Minibinder variants against a LuxR-type transcriptional regulator

The target was a LuxR-type transcriptional regulator from Bacteroidota.

Target sequence: MTYTKDFFSFENSVGEIPKGSQEQALDYLEAIKAFSRATYKSIYVIDYQKRGFEYVSDNPLFLCGHTADEIKEMGYAFYFKYVIKSDLDLLIKINKVGFEFYDRIPLEERKEHTISYDFHIKNQEGKIILINQKLTPMFLTENGKIWKAVCIVSLSTERQAGNIKIYKKGNHKIFKYNLDGDFWKADEKIKLSSREKEILQLSIRGLTIKEIAESIYVSPDTVKFHRRKLFDKLEVTNISEAIMYATNNKLI

Starting binder sequence: DDEDNIKAVFTVYISVNGKLYEASIIRIRPGNALAKIHVGGEVFDLPIINGEPQKNFNPDKLSPEEVDILYELADRVTEIVRAEQ

Here is the predicted structure of the unmutated complex.
């Protein structure tokens, strides 16, 4: 009960909505739907003015055993029902500190920044799983507050909830939130682990996942795990992009 | 490279009363840093020596509320420097 009010109580007030915004909203939904079908990604759209979901994709990861339409109808009640209780406090915190950080970002750059974090949900089978959510603003109010945002959900490669980051693609800085100390810290560089560098170097030589696993004496699943972490670190979707990014930024 | 002599420069953003404040921290060695705290359009130096903040601020241009914020930021920055051991 109080969590519902707290979830809506952060200072993202909705001012006047720009003229033509309803027509623009309809056009974007068709693009989002097409992207969801083509990629099979778990995607949804938060509407902060209506305090609910404007779109939910059919990928079952976020659906917790419901249809997409049922989750859309739940809106914010979804979080209170399927997010574990300890992570609800975390999500309230993330909303507060995330909106505070976005207020510092120049208006013209806000839509270029993504916030990423991990939290637990109870899936269709009743199992507790850790998911990653990347949230990017799509539309701002006239006051420059976030009106609508796209959320991309995936299985997390981390061990614990949190892992709160804000970043802009193409920028070397990543802002990480320290939950224990309650501050944001600017991280100046992306650093690859020794294992991540090793996997990249072997991939450049043309080795398959299985061949890499044999070369470094681990299972193929371990190589896949490190590759996913690597892709998340570099914000890329495949090994070719990872190689290009790492080479261009002298990470290897 | 000597880890005891490695100089690190990083920036933190600390929330006070719903607003983020910037501090730049130059860590000289564990427990020893110079922080530059930004409040009210001014910059205040906070030397931290063996974990102890040297709060010799001249806040003439700050409102009473901003002075309170400066001292809170000084404490928060000191905690960050102590934790960075």
């Amino acid at each position: 009960m109080t969590y519902t009010k707290d979830f809506f109580s952060f200072e993202n007030s909705v001012g006047e909505i720009p003229k033509g915004s309803q027509e623009q909203a309809l056009d974007y939904l068709e693009a989002i739907k097409a992207f969801s079908r083509a990629t099979y990604k778990s995607i949804y759209v938060i509407d902060y003015q209506k305090r609910g979901f404007e779109y939910v994709s059919d990928n079952p990861l976020f659906l917790c055993g419901h249809t997409a339409d049922e989750i859309k109808e739940m809106g914010y009640a979804f979080y209170f029902k399927y997010v574990i209780k300890s992570d609800l406090d975390l999500l309230i915190k993330i909303n507060k500190v995330g909106f505070e950080f976005y207020d510092r970002i120049p208006l013209e750059e806000r839509k270029e920044h993504t916030i990423s974090y991990d939290f637990h949900i109870k899936n269709q089978e009743g199992k507790i799983i850790l998911i990653n959510q990347k949230l990017t603003p799509m539309f701002l109010t006239e006051n420059g507050k976030i009106w609508k945002a796209v959320c991309i959900v995936s299985l997390s490669t981390e061990r614990q909830a949190g892992n709160i980051k804000i970043y802009k693609k193409g920028n070397h800085k990543i802002f990480k939130y320290n939950l224990d100390g309650d501050f944001w810290k600017a991280d100046e560089k992306i650093k690859l682990s020794s294992r991540e560098k090793e996997i990249l170097q072997l991939s450049i030589r043309g080795l398959t996942i299985k061949e890499i696993a044999e070369s470094i004496y681990v299972s193929p699943d371990t190589v896949k795990f490190h590759r996913r972490k690597l892709f998340d670190k570099l914000e890329v979707t495949n090994i070719s992009e990872a190689i290009m990014y790492a080479t261009n930024n002298k990470l290897i | 490279d000597d880890e005891d002599n490695i100089k690190a420069v990083f920036t933190v953003y600390i929330s006070v009363n719903g607003k983020l404040y910037e501090a730049s921290i130059i860590r000289i060695r564990p427990g020893n840093a110079l922080a530059k705290i930004h409040v009210g359009g001014e910059v205040f130096d906070l030397p931290i020596i063996n974990g102890e903040p040297q709060k010799n601020f001249n806040p003439d241009k700050l409102s009473p509320e901003e002075v309170d914020i400066l001292y809170e930021l000084a404490d928060r920055v000191t905690e960050i420097v102590r934790a960075e051991q």

All structures and binding outcomes described here were predicted by computer, and none was measured.

1. The first mutant carried F10->D in the binder's first strand, where the phenylalanine had rested against target K185. What F10->D did, basically, was leave predicted binding about as it was. The aspartate stayed against K185 and formed a salt bridge with it, while binder E22 lost its salt bridge to target R104. The gain and the loss may have offset each other. The starting design was kept.

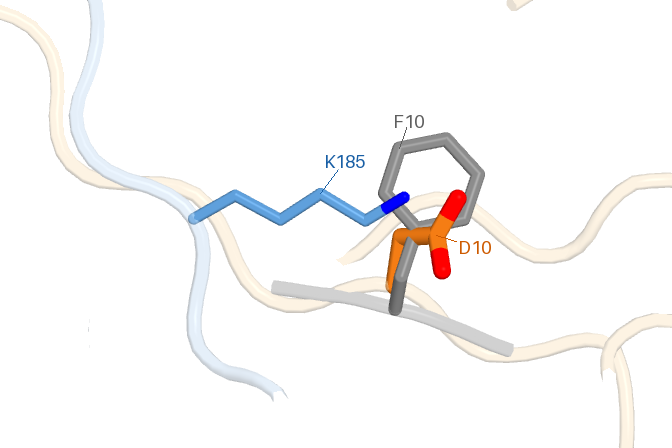
F10->D beside target K185, with the old binder laid onto the new pose, the old side chain in gray, the new one in orange and the target residue in blue. Dashes in these pictures mark polar contacts in a single prediction; the text goes by what most predictions agree on, which may be fewer bonds.

2. Y13->L replaced a first-strand tyrosine that lay against target R104, F175 and W184 and shared a backbone hydrogen bond with W184. The predicted consequence of this change was that binding improved. The leucine kept all of those contacts and also reached target F101. Its compact, branched, nonpolar side chain probably fitted this largely aromatic patch better than the longer tyrosine with its polar tip. This mutant became the best design so far.

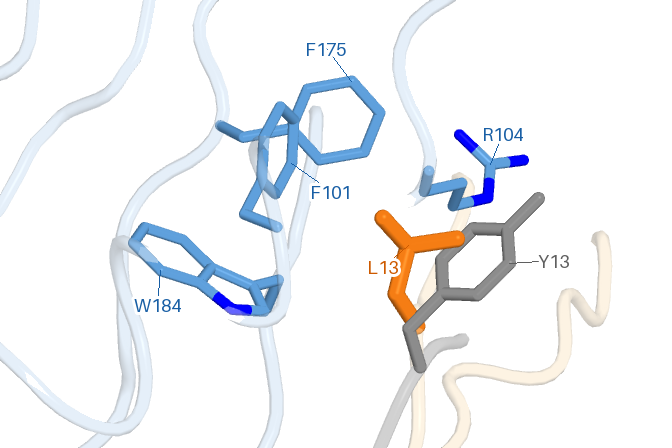
Y13->L among target F101, R104, F175 and W184.

3. V12->I/L13->Y enlarged a valine that touched target F183 and K185, and restored tyrosine in place of the leucine that met F101, R104, F175 and W184. The model's output for the pair was impaired binding to the target. I12 had the same partners as the valine, but Y13 did not reach F101. The binder also shifted, losing a backbone hydrogen bond that the best design so far made between its V9 and target E188. The return of tyrosine could have explained the decline by itself, so the effect of isoleucine remained unknown. Neither change was kept.

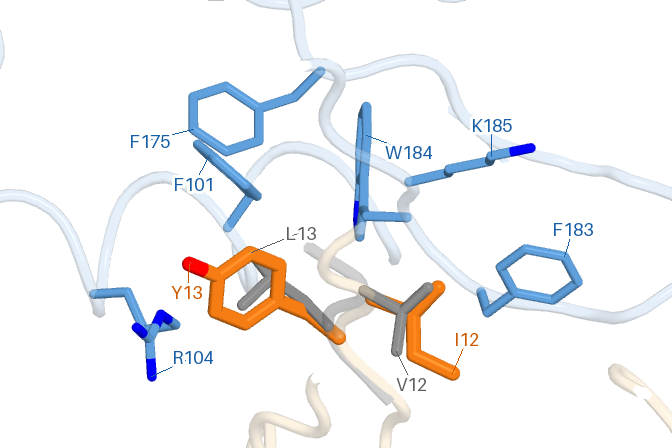
V12->I/L13->Y with target F101, R104, F175, F183, W184 and K185.

4. P30->D altered a binder loop at a proline that had no consistent contact with the target. Predicted binding strength for this mutant seemed about level with the best design so far. The aspartate found no lasting partner either, which suggested that the position lay too far from the interface for the added charge to matter. Proline was retained.

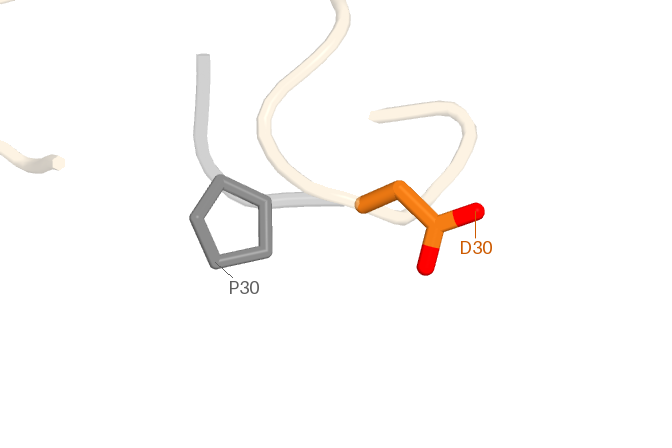
P30->D, with the old binder laid onto the new pose and no target residue near enough to draw.

5. F10->D/L13->M replaced both the ring beside target K185 and the leucine set among target F101, R104, F175 and W184. Relative to the best design so far, the pair was predicted to disfavor complex formation. D10 again formed a salt bridge with K185, and M13 touched the same residues as leucine, but the binder moved on the target. Binder L20 gained a backbone hydrogen bond to R104, binder V9 lost its bond to target E188, and binder R27 came close to the like-charged K185. The lost bond and the repulsion may both have contributed, though neither could be assigned to a single change. The mutant was set aside.

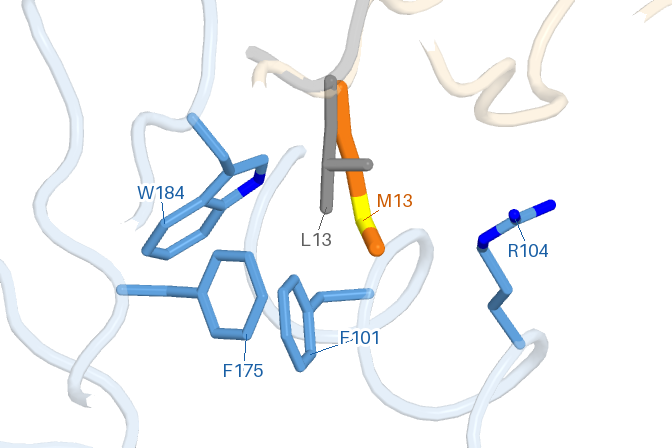
L13->M among target F101, R104, F175 and W184.

6. V9->S/R27->V changed a first-strand valine whose backbone was hydrogen-bonded to that of target E188, along with a third-strand arginine that had no stable target partner. The predicted affinity conferred by the pair exceeded that of the best design so far. S9 kept the backbone bond and also settled against E188, while V27 made no lasting contact. A small polar residue may have suited the neighborhood of the glutamate, and removing the arginine may have eased repulsion from target K185. The two changes were not tested separately, and both were carried forward.

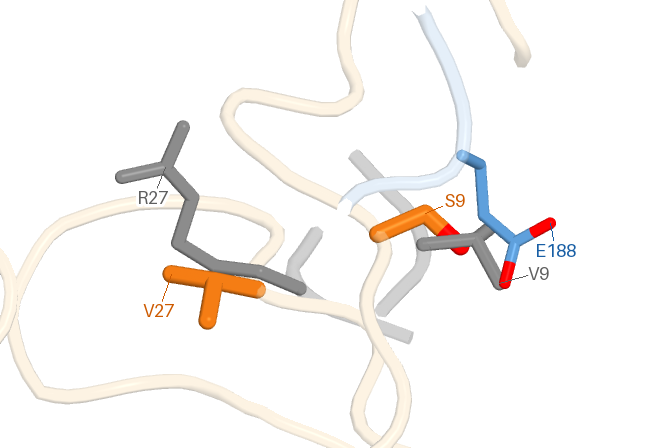
V9->S/R27->V, shown with target E188.

7. L20->Y put an aromatic ring in the binder's second strand, where leucine had nestled against target E100, F101, R104 and W184. In essence, what L20->Y did was reduce predicted binding. The tyrosine kept the same neighbors and added a hydrogen bond to W184, so the contacts alone did not explain the result. Possibly the ring was too bulky for the site, or the new bond did not repay the cost of taking a hydroxyl out of water. Leucine stayed.

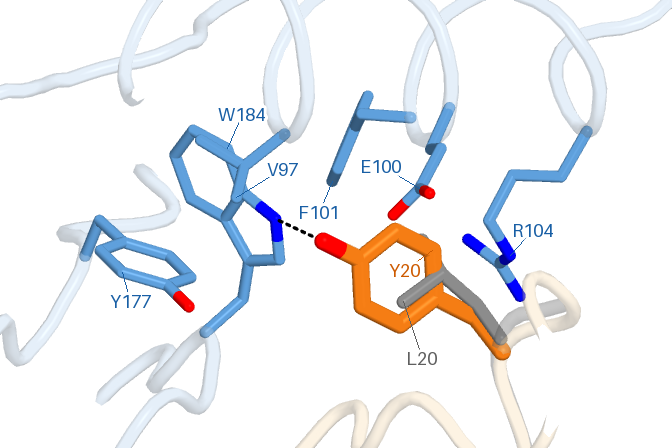
L20->Y with target V97, E100, F101, R104, Y177 and W184.

8. I25->H replaced a loop isoleucine that had made no persistent contact with the target. The consequence in the model was improved binding. H25 formed a hydrogen bond, involving the backbone, with target E188. A polar residue was plausibly more at home than isoleucine beside this acidic loop residue, although the bond itself need not have been the source of the gain. The mutant became the best design so far, now carrying V9->S/Y13->L/I25->H/R27->V.

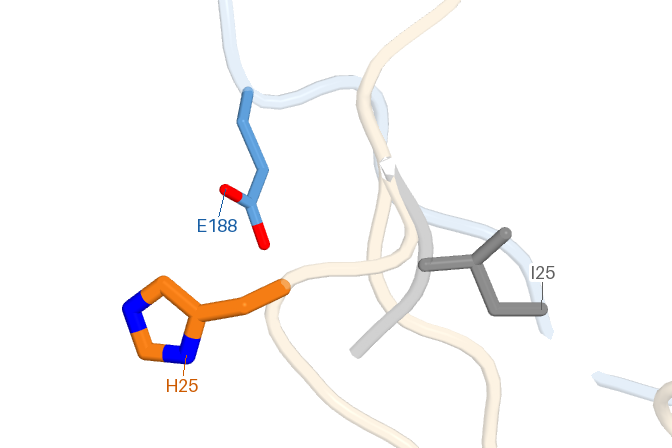
I25->H near target E188, with the old binder laid onto the new pose.

9. F10->L/E22->D exchanged the ring lying on target K185 for an aliphatic side chain and shortened the second-strand glutamate that paired with target R104. For this pair, the model returned impaired binding. L10 touched K185 and target D187, and D22 preserved the salt bridge. Binder T11 gained a hydrogen bond to target K173 and a contact with F175, and binder H25 gained a hydrogen bond to target E188. These added contacts offered no explanation for the decline, and either change could have been responsible. Both were dropped.

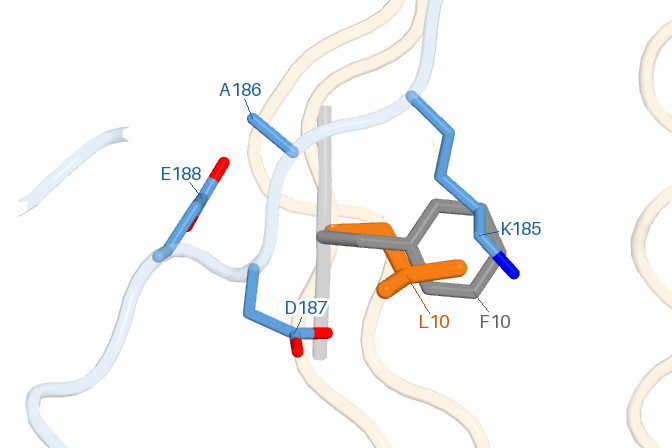
F10->L alongside target K185, A186, D187 and E188.

10. L20->Y/E84->L changed the leucine that met target E100, F101, R104 and W184, together with a helix glutamate that formed a salt bridge with target K185. Modelled binding strength seemed far lower than for the best design so far. Y20 again hydrogen-bonded to W184 but no longer lay against R104, and L84 only grazed K185. The hydrogen bonds from binder S15 to target E100 and from binder H25 to target E188 also disappeared. Tyrosine alone had been unfavorable in mutant 7, and losing the charge pair probably added to the cost, though E84->L was not tested by itself. Neither change was adopted.

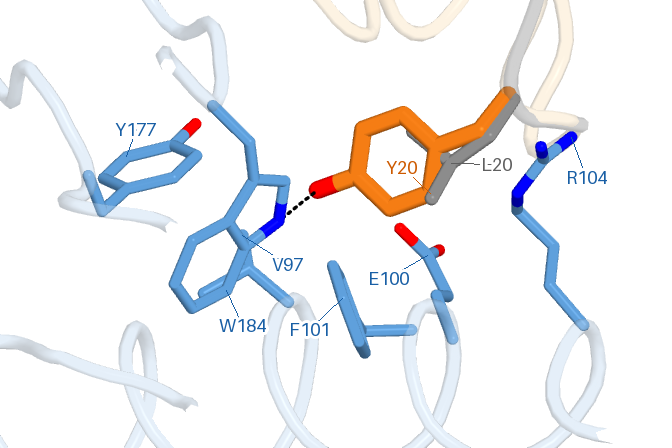
L20->Y with target V97, E100, F101, R104, Y177 and W184, the old binder laid onto the new pose.

11. V12->F placed a large ring at the first-strand position where valine sat against target F183 and K185. Compared with the best design so far, the change was predicted to strongly disfavor complex formation. F12 touched the same residues, binder F10 gained a contact with target D187, and binder H25 lost its bond to target E188. These modest differences did not account for so large a drop. One possibility was that the ring crowded a space better sized for valine. V12 was retained.

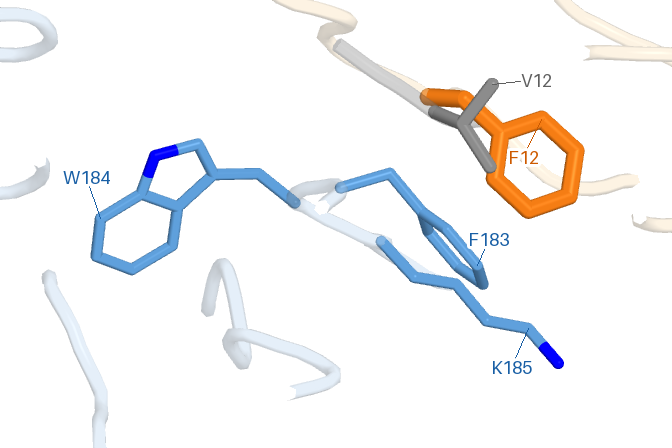
V12->F beside target F183, W184 and K185, with the old binder laid onto the new pose.

12. F10->D was made again, this time in the design carrying S9, L13, H25 and V27, where the phenylalanine still leaned on target K185. The computed affinity trailed that of the best design so far by a wide margin. D10 kept the contact and formed its salt bridge with K185, but binder S9, T11 and H25 all lost their hydrogen bonds to target E188. The starting design had lacked those bonds, which may be why the same change cost little in mutant 1. A large nonpolar side chain here seemed to help hold the neighboring residues against E188. The change was not kept.

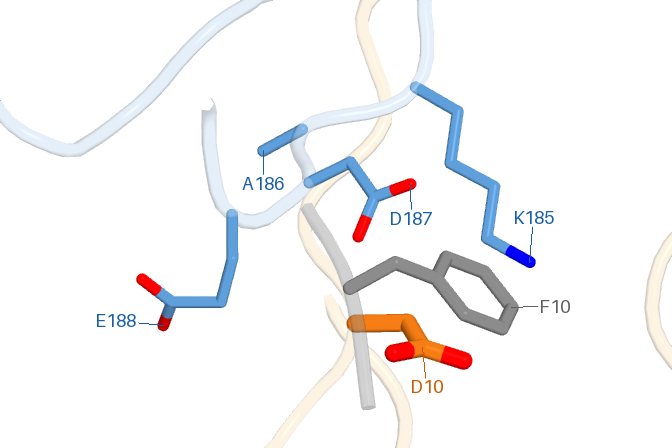
F10->D alongside target K185, A186, D187 and E188.

13. F10->G removed altogether the side chain that lay on target K185. What the change did in the prediction was reduce binding. Glycine had no stable contact with the target, and the bonds from binder S9, T11 and H25 to target E188 were again lost. This fitted a supporting role for a bulky side chain, and glycine's flexibility may also have loosened the strand. The penalty was smaller than in mutant 12, perhaps because glycine brought no negative charge near target D187 and E188. F10 stayed.

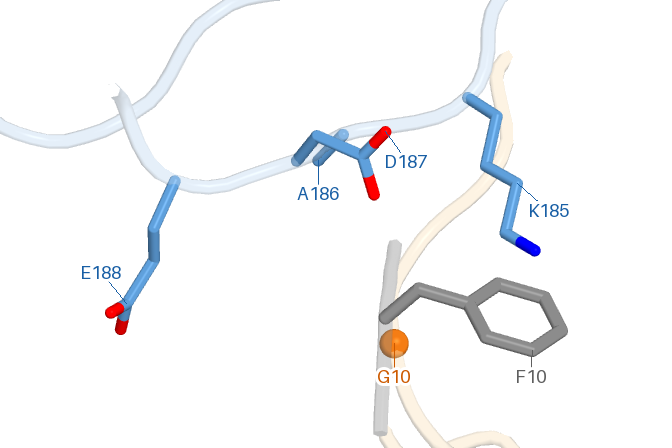
F10->G alongside target K185, A186, D187 and E188.

14. L13->T put a smaller, polar residue where leucine contacted target F101, R104, F175 and W184. The predicted consequence was that binding worsened greatly. Threonine kept the backbone hydrogen bond with W184 but none of the side-chain packing, and binder L20 also lost touch with F101 and W184. The two leucines appeared to work as one hydrophobic unit, which threonine was probably too short and too polar to sustain. The mutant was discarded.

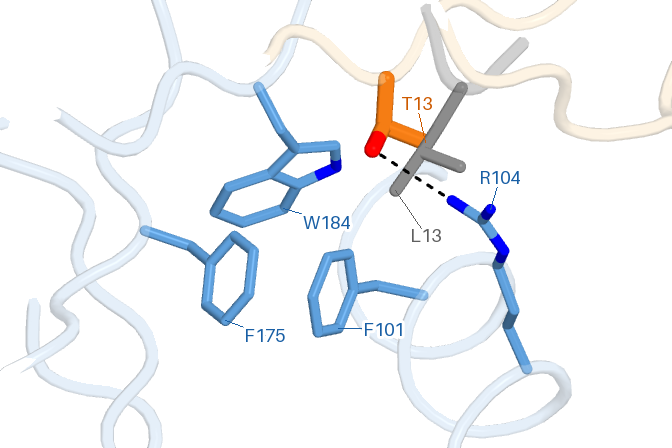
L13->T among target F101, R104, F175 and W184.

15. F10->V/T11->E shrank the residue on target K185 and replaced a threonine that paired with the backbone of target A186 and hydrogen-bonded to E188. The model's output was weaker binding than for the best design so far. V10 still touched K185, while E11 kept the backbone pairing, lay against target F175 and A186, and formed a salt bridge with K173. However, binder S9 and H25 lost their bonds to E188, and binder E22 lost its salt bridge to target R104. The new charge pair apparently did not make up for these losses, and the share of each change was unresolved. Neither was carried forward.

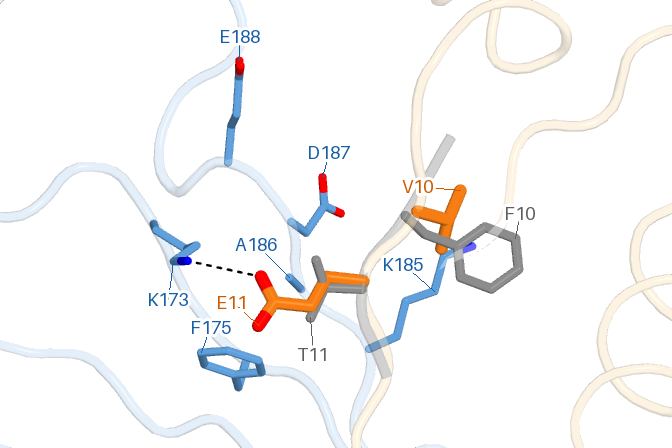
F10->V/T11->E with target K173, F175, K185, A186, D187 and E188.

16. L13->Y, now made alone, returned tyrosine to the site where leucine met target F101, R104, F175 and W184. Predicted binding strength seemed lower than for the best design so far. This time the tyrosine reached all of those residues, including F101, and kept the backbone bond to W184, while binder H25 lost its bond to target E188. Taken with mutant 2, this suggested that leucine's advantage lay in how its shape fitted the patch, since merely touching F101 was not enough. L13 was retained.

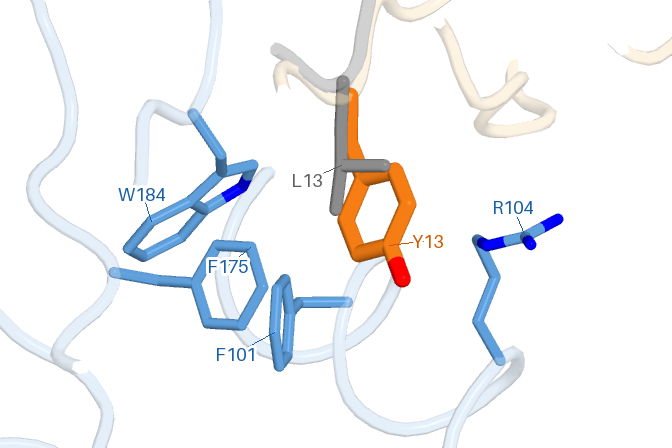
L13->Y among target F101, R104, F175 and W184.

17. G18->Q added a side chain at a loop glycine that only brushed target E100. Relative to the best design so far, the change seemed to leave modelled complex formation essentially unaffected. The glutamine likewise made only glancing contact with E100. Binder H25 lost its bond to target E188 at no evident cost, which suggested that this bond alone counted for little. Glycine was kept.

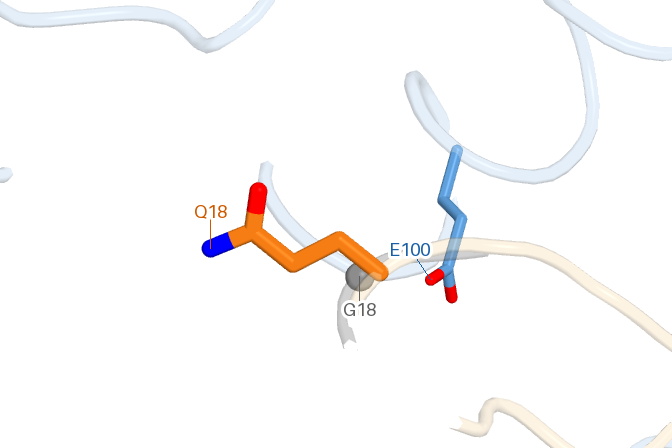
G18->Q near target E100.

The best design overall was mutant 8, which differed from the start by V9->S/Y13->L/I25->H/R27->V. It was predicted to bind far better than the starting design, and its interface was modelled with confidence.

Final binder sequence: DDEDNIKASFTVLISVNGKLYEASHIVIRPGNALAKIHVGGEVFDLPIINGEPQKNFNPDKLSPEEVDILYELADRVTEIVRAEQ

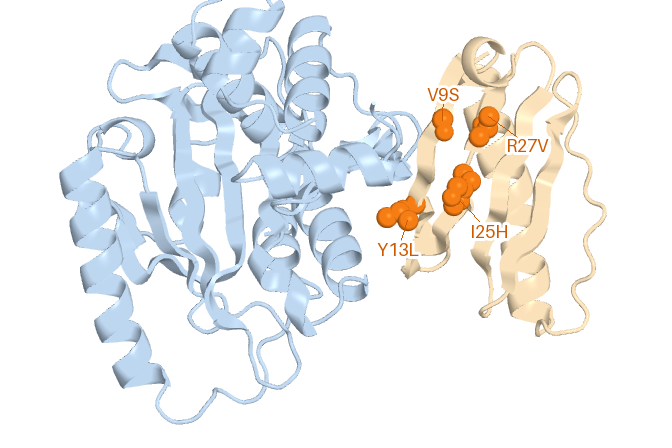
The whole final complex, with the target in pale blue, the binder in pale orange and the side chains that differ from the start as orange spheres.

For this target, the predictions favored a binder whose first strand paired with the target's backbone, with binder S9, T11 and L13 bonded to target E188, A186 and W184 respectively. Beside that pairing, they favored leucine at binder positions 13 and 20 to cover the patch formed by target F101, R104, F175 and W184. A small nonpolar valine at position 12 suited target F183 and K185, and phenylalanine at position 10 lay on K185 and seemed to support the bonds to E188. Histidine was preferred to isoleucine at position 25, and S9 and V27 were favored as a pair.

Around this core, the favored design kept acidic binder residues E22 and E84 opposite target R104 and K185. Binder S15 bonded to target E100, binder R76 bonded to the backbone of target G181 and D182, and binder I80 rested on target F183, although these positions were never varied. The changes tried at binder loop positions 18 and 30 made little difference. The predictions argued against tyrosine at 13 or 20, a short polar residue at 13, a large ring at 12, and aspartate or glycine at 10 once the bonds to E188 were in place. They gave no support to trading a well-fitted nonpolar side chain at 10 or 20 for an extra salt bridge or hydrogen bond.